Engineer: The target is a DUF86 domain-containing protein from Rhizobium: MSHGVITEIREARKVLLTLSIKDRELLVRRIVDEIHAVRNNDLSNGLFANSAGFDHLIAHTYDTIPSIARMDDENFGIVLDQFAELLNTVASILRGQPTVLH

The starting binder is a nanobody: QLQLVESGGGLVQAGGSLRLSCTASGSYDSMGWFRQGPGKEREFVAVIARKTGITFYVDSVKGRFTISRDNAKNTLYLQMNSLKSEDTAVYYCAAKKSTYETDSLYWGKGTRVTVSS

A model of the two together, with the target as the first chain:
Amino acid sequence: MSHGVITEIREARKVLLTLSIKDRELLVRRIVDEIHAVRNNDLSNGLFANSAGFDHLIAHTYDTIPSIARMDDENFGIVLDQFAELLNTVASILRGQPTVLH
Amino acid sequence: QLQLVESGGGLVQAGGSLRLSCTASGSYDSMGWFRQGPGKEREFVAVIARKTGITFYVDSVKGRFTISRDNAKNTLYLQMNSLKSEDTAVYYCAAKKSTYETDSLYWGKGTRVTVSS
């Protein structure tokens, strides 16, 4: 769930100095796994279908996890904020849609 | 509290163009447009993330509508081209204020767009 990953990003932001390169790689993989899951769970709305930019971001991030994890703390923090912003953007779309009772 | 003020709605002929604006009173994480047509539920139209500039559109408006922002003016735009009668709706600006805190969406009061034949 995107809210849980956003919380994890927030907590990691507070303690960047304590995160090993391996900790950072695992975090980024969890983030992109969540973005990928959001892409795959867009069953009926078409909101993310045919979004080449979204698919490129997912693929590029998977390919660059080692590079992202090795950024200095400032740049790694900026990347985390950008991922949180993306997840919030998706959450805002979902929250703004009418509720469907199931 | 974050306030959102829309403008730019009006009456336009099919095939025409219109630009909506939404000015935010403070910082935001993402901002976008929803619309509610006559007898329909509110639907997502377009959104832009502030920092990354990543955009999403509902399929029915792709290629016709363009969302953009002017960060200096804290203003969101929706350029609507090749308008159709099914685009007739009240258009609402909406924003998520915080990146990391749980909060509700903030909503503008809406601006009416009517597309006539």

What does the site look like?

Analyst: It centres on a target helix running from Leu80 to Gly96. Acidic Asp81 and Glu85 lie toward one end, polar Asn88 and Ser92 further along, and Arg95 near the other end. Target Leu47, Phe48, Leu86 and Ile93 form a hydrophobic patch, and another helix supplies Ile9 and Arg10. All structures and outcomes here are computed rather than measured. Numbering is sequential along each chain, with no antibody scheme.

Engineer: Call the best design so far the template. Does T99E reduce its affinity for the target?

Analyst: Yes, predicted affinity decreases. Binder Thr99, in CDR3, rests against target Ala84 and has a backbone hydrogen bond to Asn88. The variant has no reliable pose, so repulsion from nearby target acids is only a possibility.

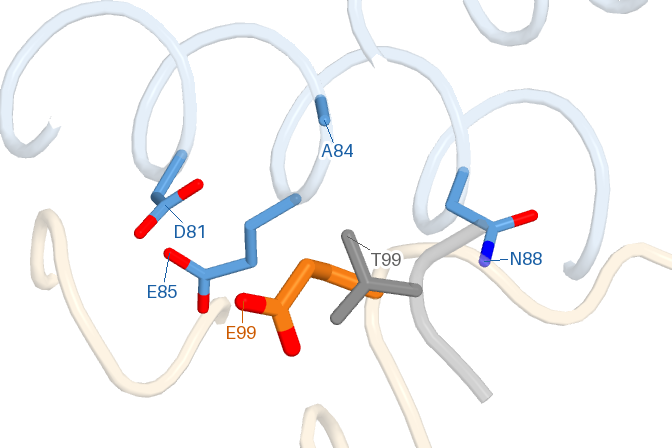
T99E beside target Asp81, Ala84, Glu85 and Asn88, with the old side chain gray, the new one orange and target residues blue. Here and below, any dashes link polar atoms that lie close in one sampled model; the discussion ignores those that don't recur across predictions.

Engineer: Can the A49S variant out-bind the template?

Analyst: No, it is predicted to fall short. Binder Ala49, in CDR2, sits against target Glu85. A hydroxyl may be hard to accommodate there, though the variant's placement is too uncertain to tell.

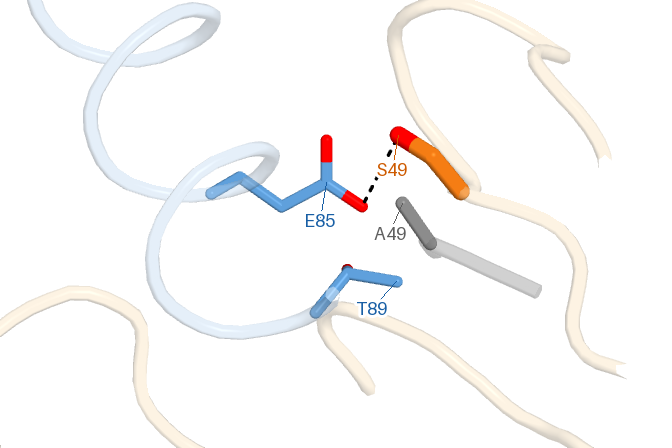
A49S with target Glu85 and Thr89.

Engineer: I'm thinking about I54G+F56Y. Worth it?

Analyst: Probably not; binding is predicted to fall. Binder Ile54 touches target Leu86, while binder Phe56, just past CDR2, lies in the hydrophobic patch. Removing one side chain and adding a hydroxyl to the other could each weaken that packing, but no dependable pose emerges.

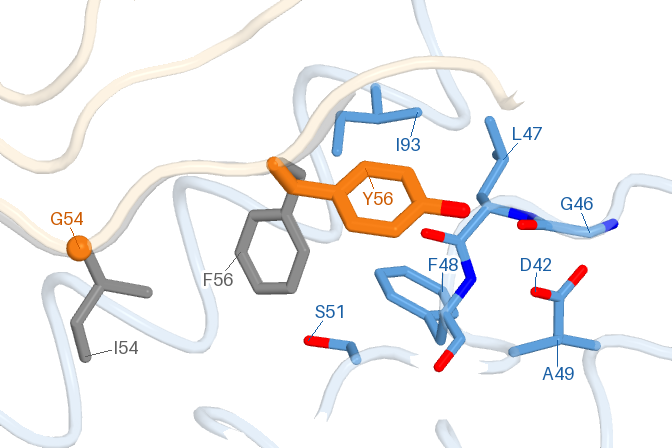
I54G+F56Y laid onto the template's pose, near target Leu47, Phe48 and Ile93.

Engineer: Does D29K+K96D reduce affinity?

Analyst: No, predicted affinity seems steady, and the template stays. In CDR3, binder Lys96 sits near the like-charged target Arg95, whereas Asp96 forms a salt bridge with it and hydrogen-bonds to target Ser92. In CDR1, binder Lys29 only grazes target Glu85 and Asn88, giving up Asp29's packing and hydrogen bond. Gains and losses may cancel.

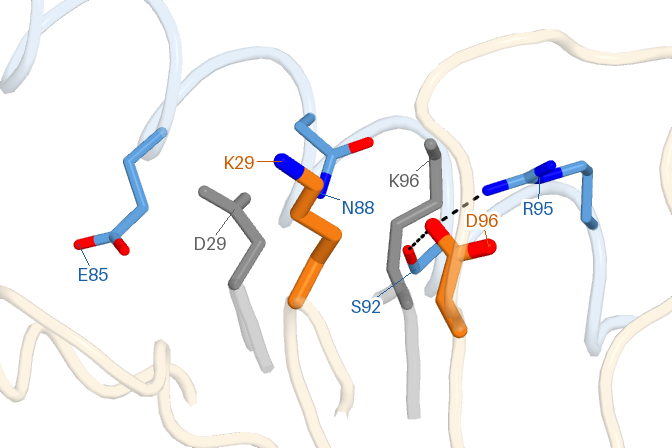
D29K+K96D with target Glu85, Asn88, Ser92 and Arg95.

Engineer: Can T52S+F56Y beat the template?

Analyst: No, it falls far short in the predictions. Binder Thr52, in CDR2, touches target Gln82 and hydrogen-bonds to Glu85. Serine keeps the hydroxyl but drops a methyl, and tyrosine again brings polarity to the hydrophobic patch. The variant cannot be placed confidently, and neither substitution is isolated.

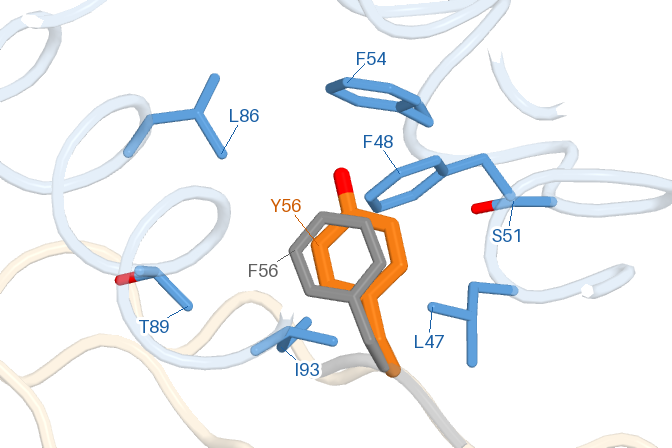
F56Y laid onto the template's pose, among target Phe48, Phe54, Leu86 and Ile93.

Engineer: Is R50K+F56K worth making?

Analyst: Probably not; a large fall in binding is predicted. Binder Arg50 only brushes target Glu85, and lysine preserves its charge. Replacing binder Phe56 with a charge amid hydrophobic residues is the likelier cause, though there is no trustworthy pose to check.

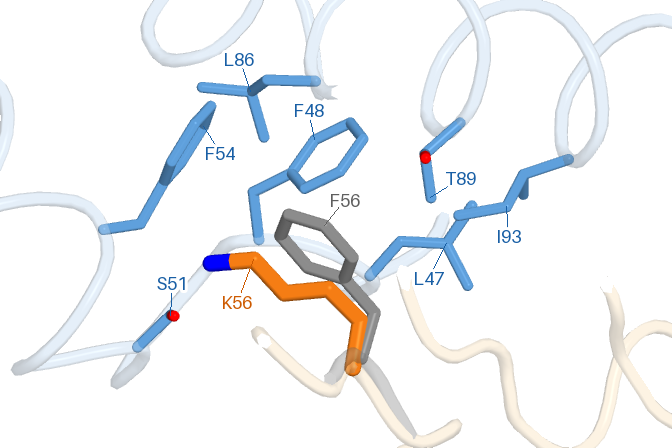
F56K laid onto the template's pose, among target Phe48, Phe54, Leu86 and Ile93.

Engineer: Does S30N weaken binding?

Analyst: Yes, computed affinity drops sharply. Binder Ser30, in CDR1, fits against target Thr89. The variant finds no convincing pose, perhaps because the larger asparagine lacks room.

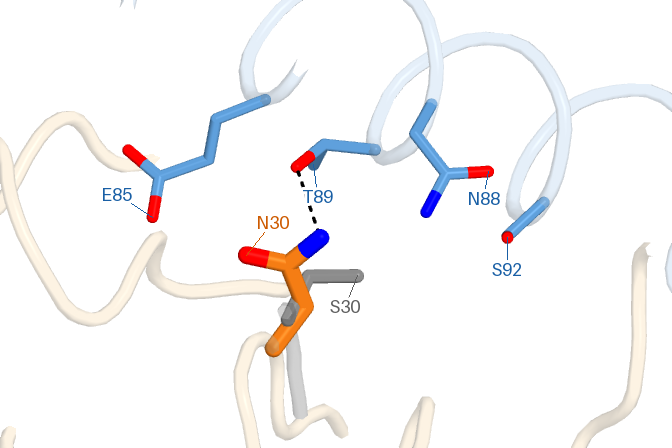
S30N with target Glu85, Asn88, Thr89 and Ser92.

Engineer: Can K96L out-bind the template?

Analyst: Yes, it is predicted to, and it becomes the template. Leucine removes the positive charge beside target Arg95 and packs against Asn88, and both effects plausibly help. Binder Ser30 also gains a hydrogen bond to target Thr89, although binder Asp29 and Thr52 lose theirs to the target.

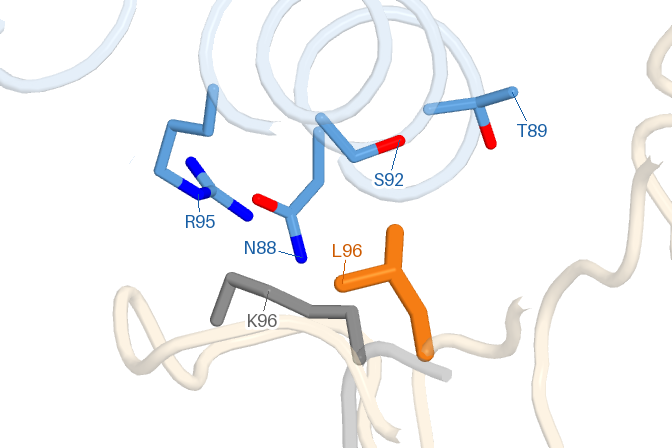
K96L with target Asn88, Thr89, Ser92 and Arg95.

Engineer: What about T99E+E101D? Worth it?

Analyst: Probably, yes. A gain in binding is predicted, and both substitutions carry forward. Binder Glu99 keeps threonine's contacts with target Ala84, Glu85 and Asn88, but puts its charge near Asp81. Binder Asp101 keeps Glu101's backbone hydrogen bond to target Asn88, and framework Phe44 gains packing against target Gln97. These contacts hardly explain the gain. Since T99E alone fares worse in the starting design, E101D or the Leu96 background may matter.

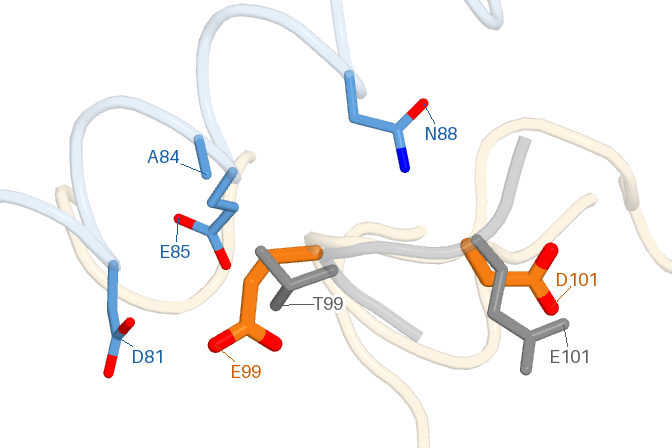
T99E+E101D with target Asp81, Ala84, Glu85 and Asn88.

Engineer: Does Y28T+E99P reduce affinity?

Analyst: No, modelled affinity increases, making this the template. Binder Pro99 retains the packing and backbone bond while removing the charge near target Asp81, and it may stiffen CDR3. Neither residue at binder position 28 contacts the target steadily. Binder Thr52 regains its hydrogen bonds to target Glu85, while binder Ile54 loses packing. Proline offers the readier explanation, but the two substitutions cannot be separated.

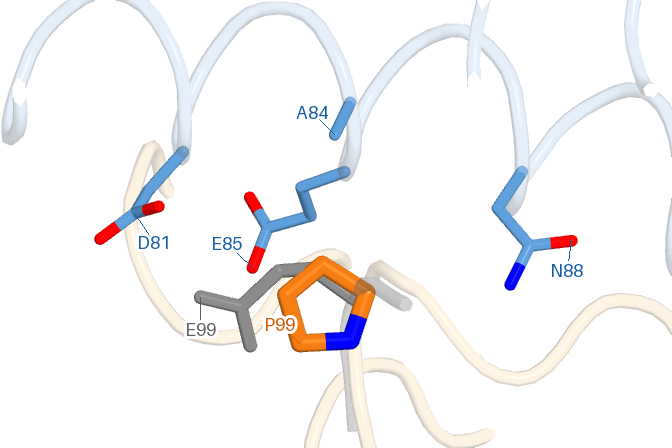
E99P with target Asp81, Ala84, Glu85 and Asn88.

Engineer: Can L96K+T102S bind better than that?

Analyst: No, it is expected to fall far short. Binder Lys96 gives up leucine's packing against target Asn88 and Ser92 and returns a positive charge beside Arg95. Further along CDR3, Ser102 keeps the backbone bond to target Arg95 but loses threonine's contacts with target His3 and Ile6.

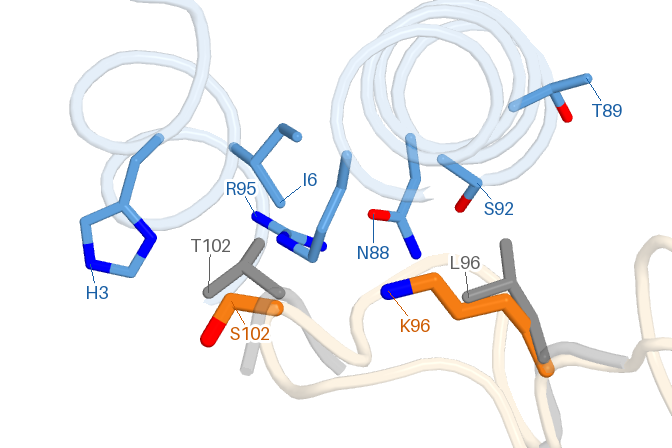
L96K+T102S with target His3, Ile6, Asn88, Ser92 and Arg95.

Engineer: Would S98T+D101I be worthwhile?

Analyst: Probably not; predicted binding falls steeply. Binder position 98 scarcely reaches target Asn88 either way. Binder Asp101 has backbone hydrogen bonds to target Asn88 and Arg95, which Ile101 lacks, and binder Ser104 loses its bond to Arg95 too. The branched side chains may distort the loop.

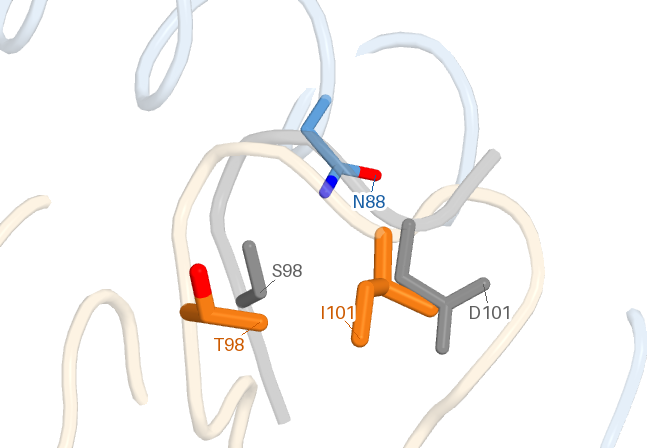
S98T+D101I with target Asn88.

Engineer: Does L96K alone lower affinity?

Analyst: Yes, predicted affinity decreases. Packing against target Asn88 and Ser92 again gives way to a like charge near Arg95, and binder Phe44 and Ser104 lose backbone bonds to the target. The drop is smaller than with L96K+T102S, suggesting that T102S adds its own cost there.

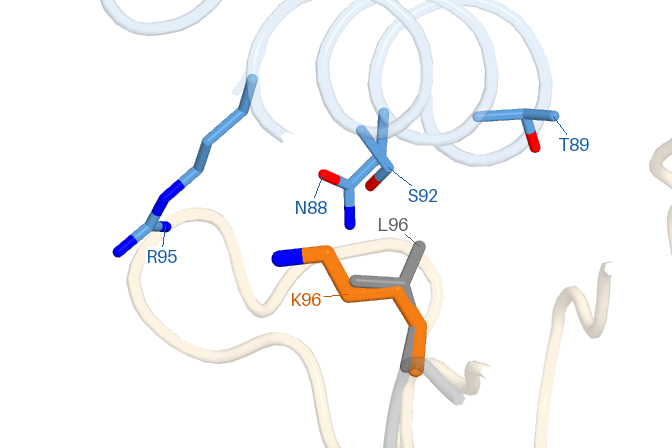
L96K with target Asn88, Thr89, Ser92 and Arg95.

Engineer: Can A49H+T102Y out-bind the template?

Analyst: No, the prediction puts it far behind. Both substitutions put rings where small side chains meet the target, binder Ala49 at target Glu85 and binder Thr102 at target His3 and Ile6. Crowding at either is plausible, but the variant has no reliable pose.

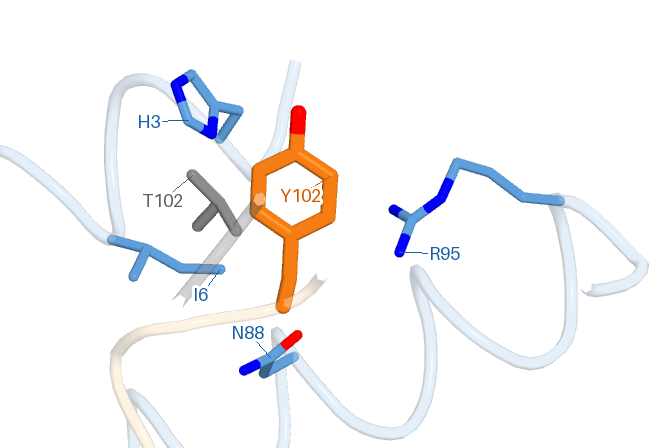
T102Y with target His3, Ile6, Asn88 and Arg95.

Engineer: I'm considering Y100I. Worth it?

Analyst: Probably not; a large loss of binding is predicted. Binder Tyr100, in CDR3, bridges two target helices, touching Ile9, Arg10, Asp81 and Ala84 and hydrogen-bonding to Asp81. Isoleucine keeps only the packing and backbone bond at target Arg10, presumably because it lacks tyrosine's reach and hydroxyl.

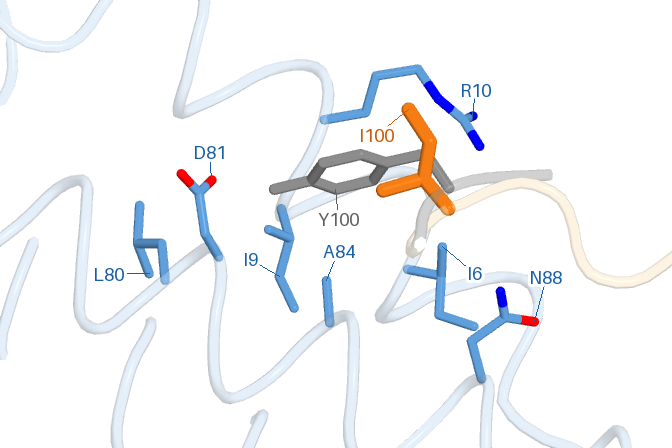
Y100I with target Ile9, Arg10, Asp81 and Ala84.

Engineer: Does T102A reduce affinity?

Analyst: Yes, computed affinity declines. Binder Ala102 makes a backbone bond to target Asn88, but loses the one to Arg95 along with the packing against His3 and Ile6. Binder Asp101 and Ser104 also lose backbone bonds. Threonine's size and branching seem to suit this spot.

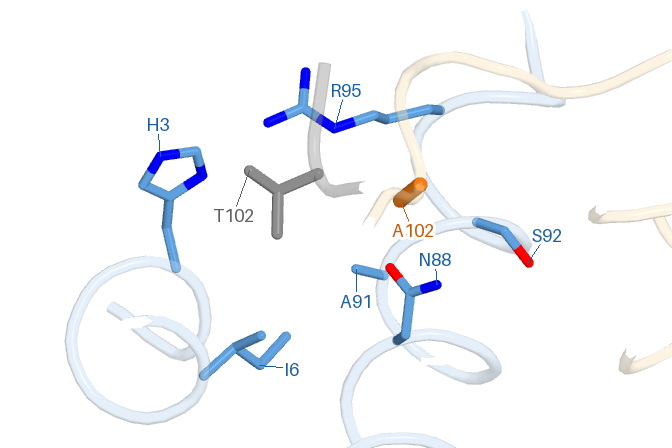
T102A with target His3, Ile6, Asn88 and Arg95.

Engineer: Which design ranks best overall?

Analyst: The one carrying Y28T+K96L+T99P+E101D relative to the start. It is predicted to bind far better than the starting design, with a confidently modelled interface: QLQLVESGGGLVQAGGSLRLSCTASGSTDSMGWFRQGPGKEREFVAVIARKTGITFYVDSVKGRFTISRDNAKNTLYLQMNSLKSEDTAVYYCAALKSPYDTDSLYWGKGTRVTVSS

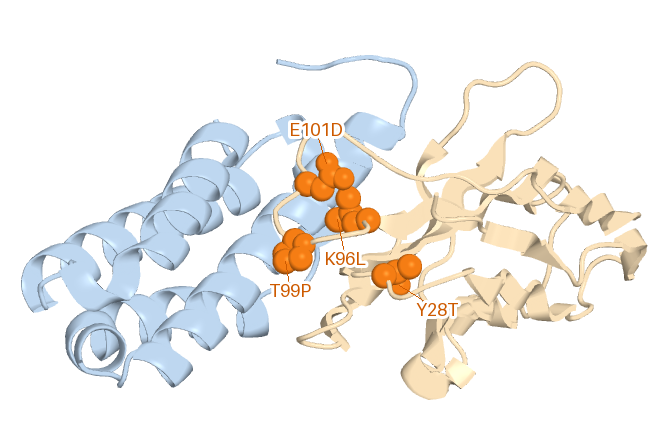
The whole final complex, with the target pale blue, the binder pale orange and side chains that differ from the start as orange spheres.

Engineer: So what does this target want from a binder?

Analyst: In CDR3, the predictions favor nonpolar Leu96 against target Asn88 and Ser92, aromatic Tyr100 reaching from target Arg10 to Asp81, and compact Thr102 against target His3 and Ile6. They also favor a loop that keeps its backbone bonds to target Asn88 and Arg95. Binder Pro99 and Asp101 fit that role, though each gains only alongside another substitution.

Elsewhere on the binder, they favor keeping Ser30 and Ala49 small, Thr52 hydrogen-bonded to target Glu85, and Phe44, Val47 and Phe56 over the hydrophobic patch.

They argue against a positive charge at binder position 96, asparagine at 30, serine at 49, and trimming Tyr100 or Thr102. On the less direct evidence of paired substitutions, they also disfavor polar or charged groups at binder position 56, rings at 49 or 102, and isoleucine at 101.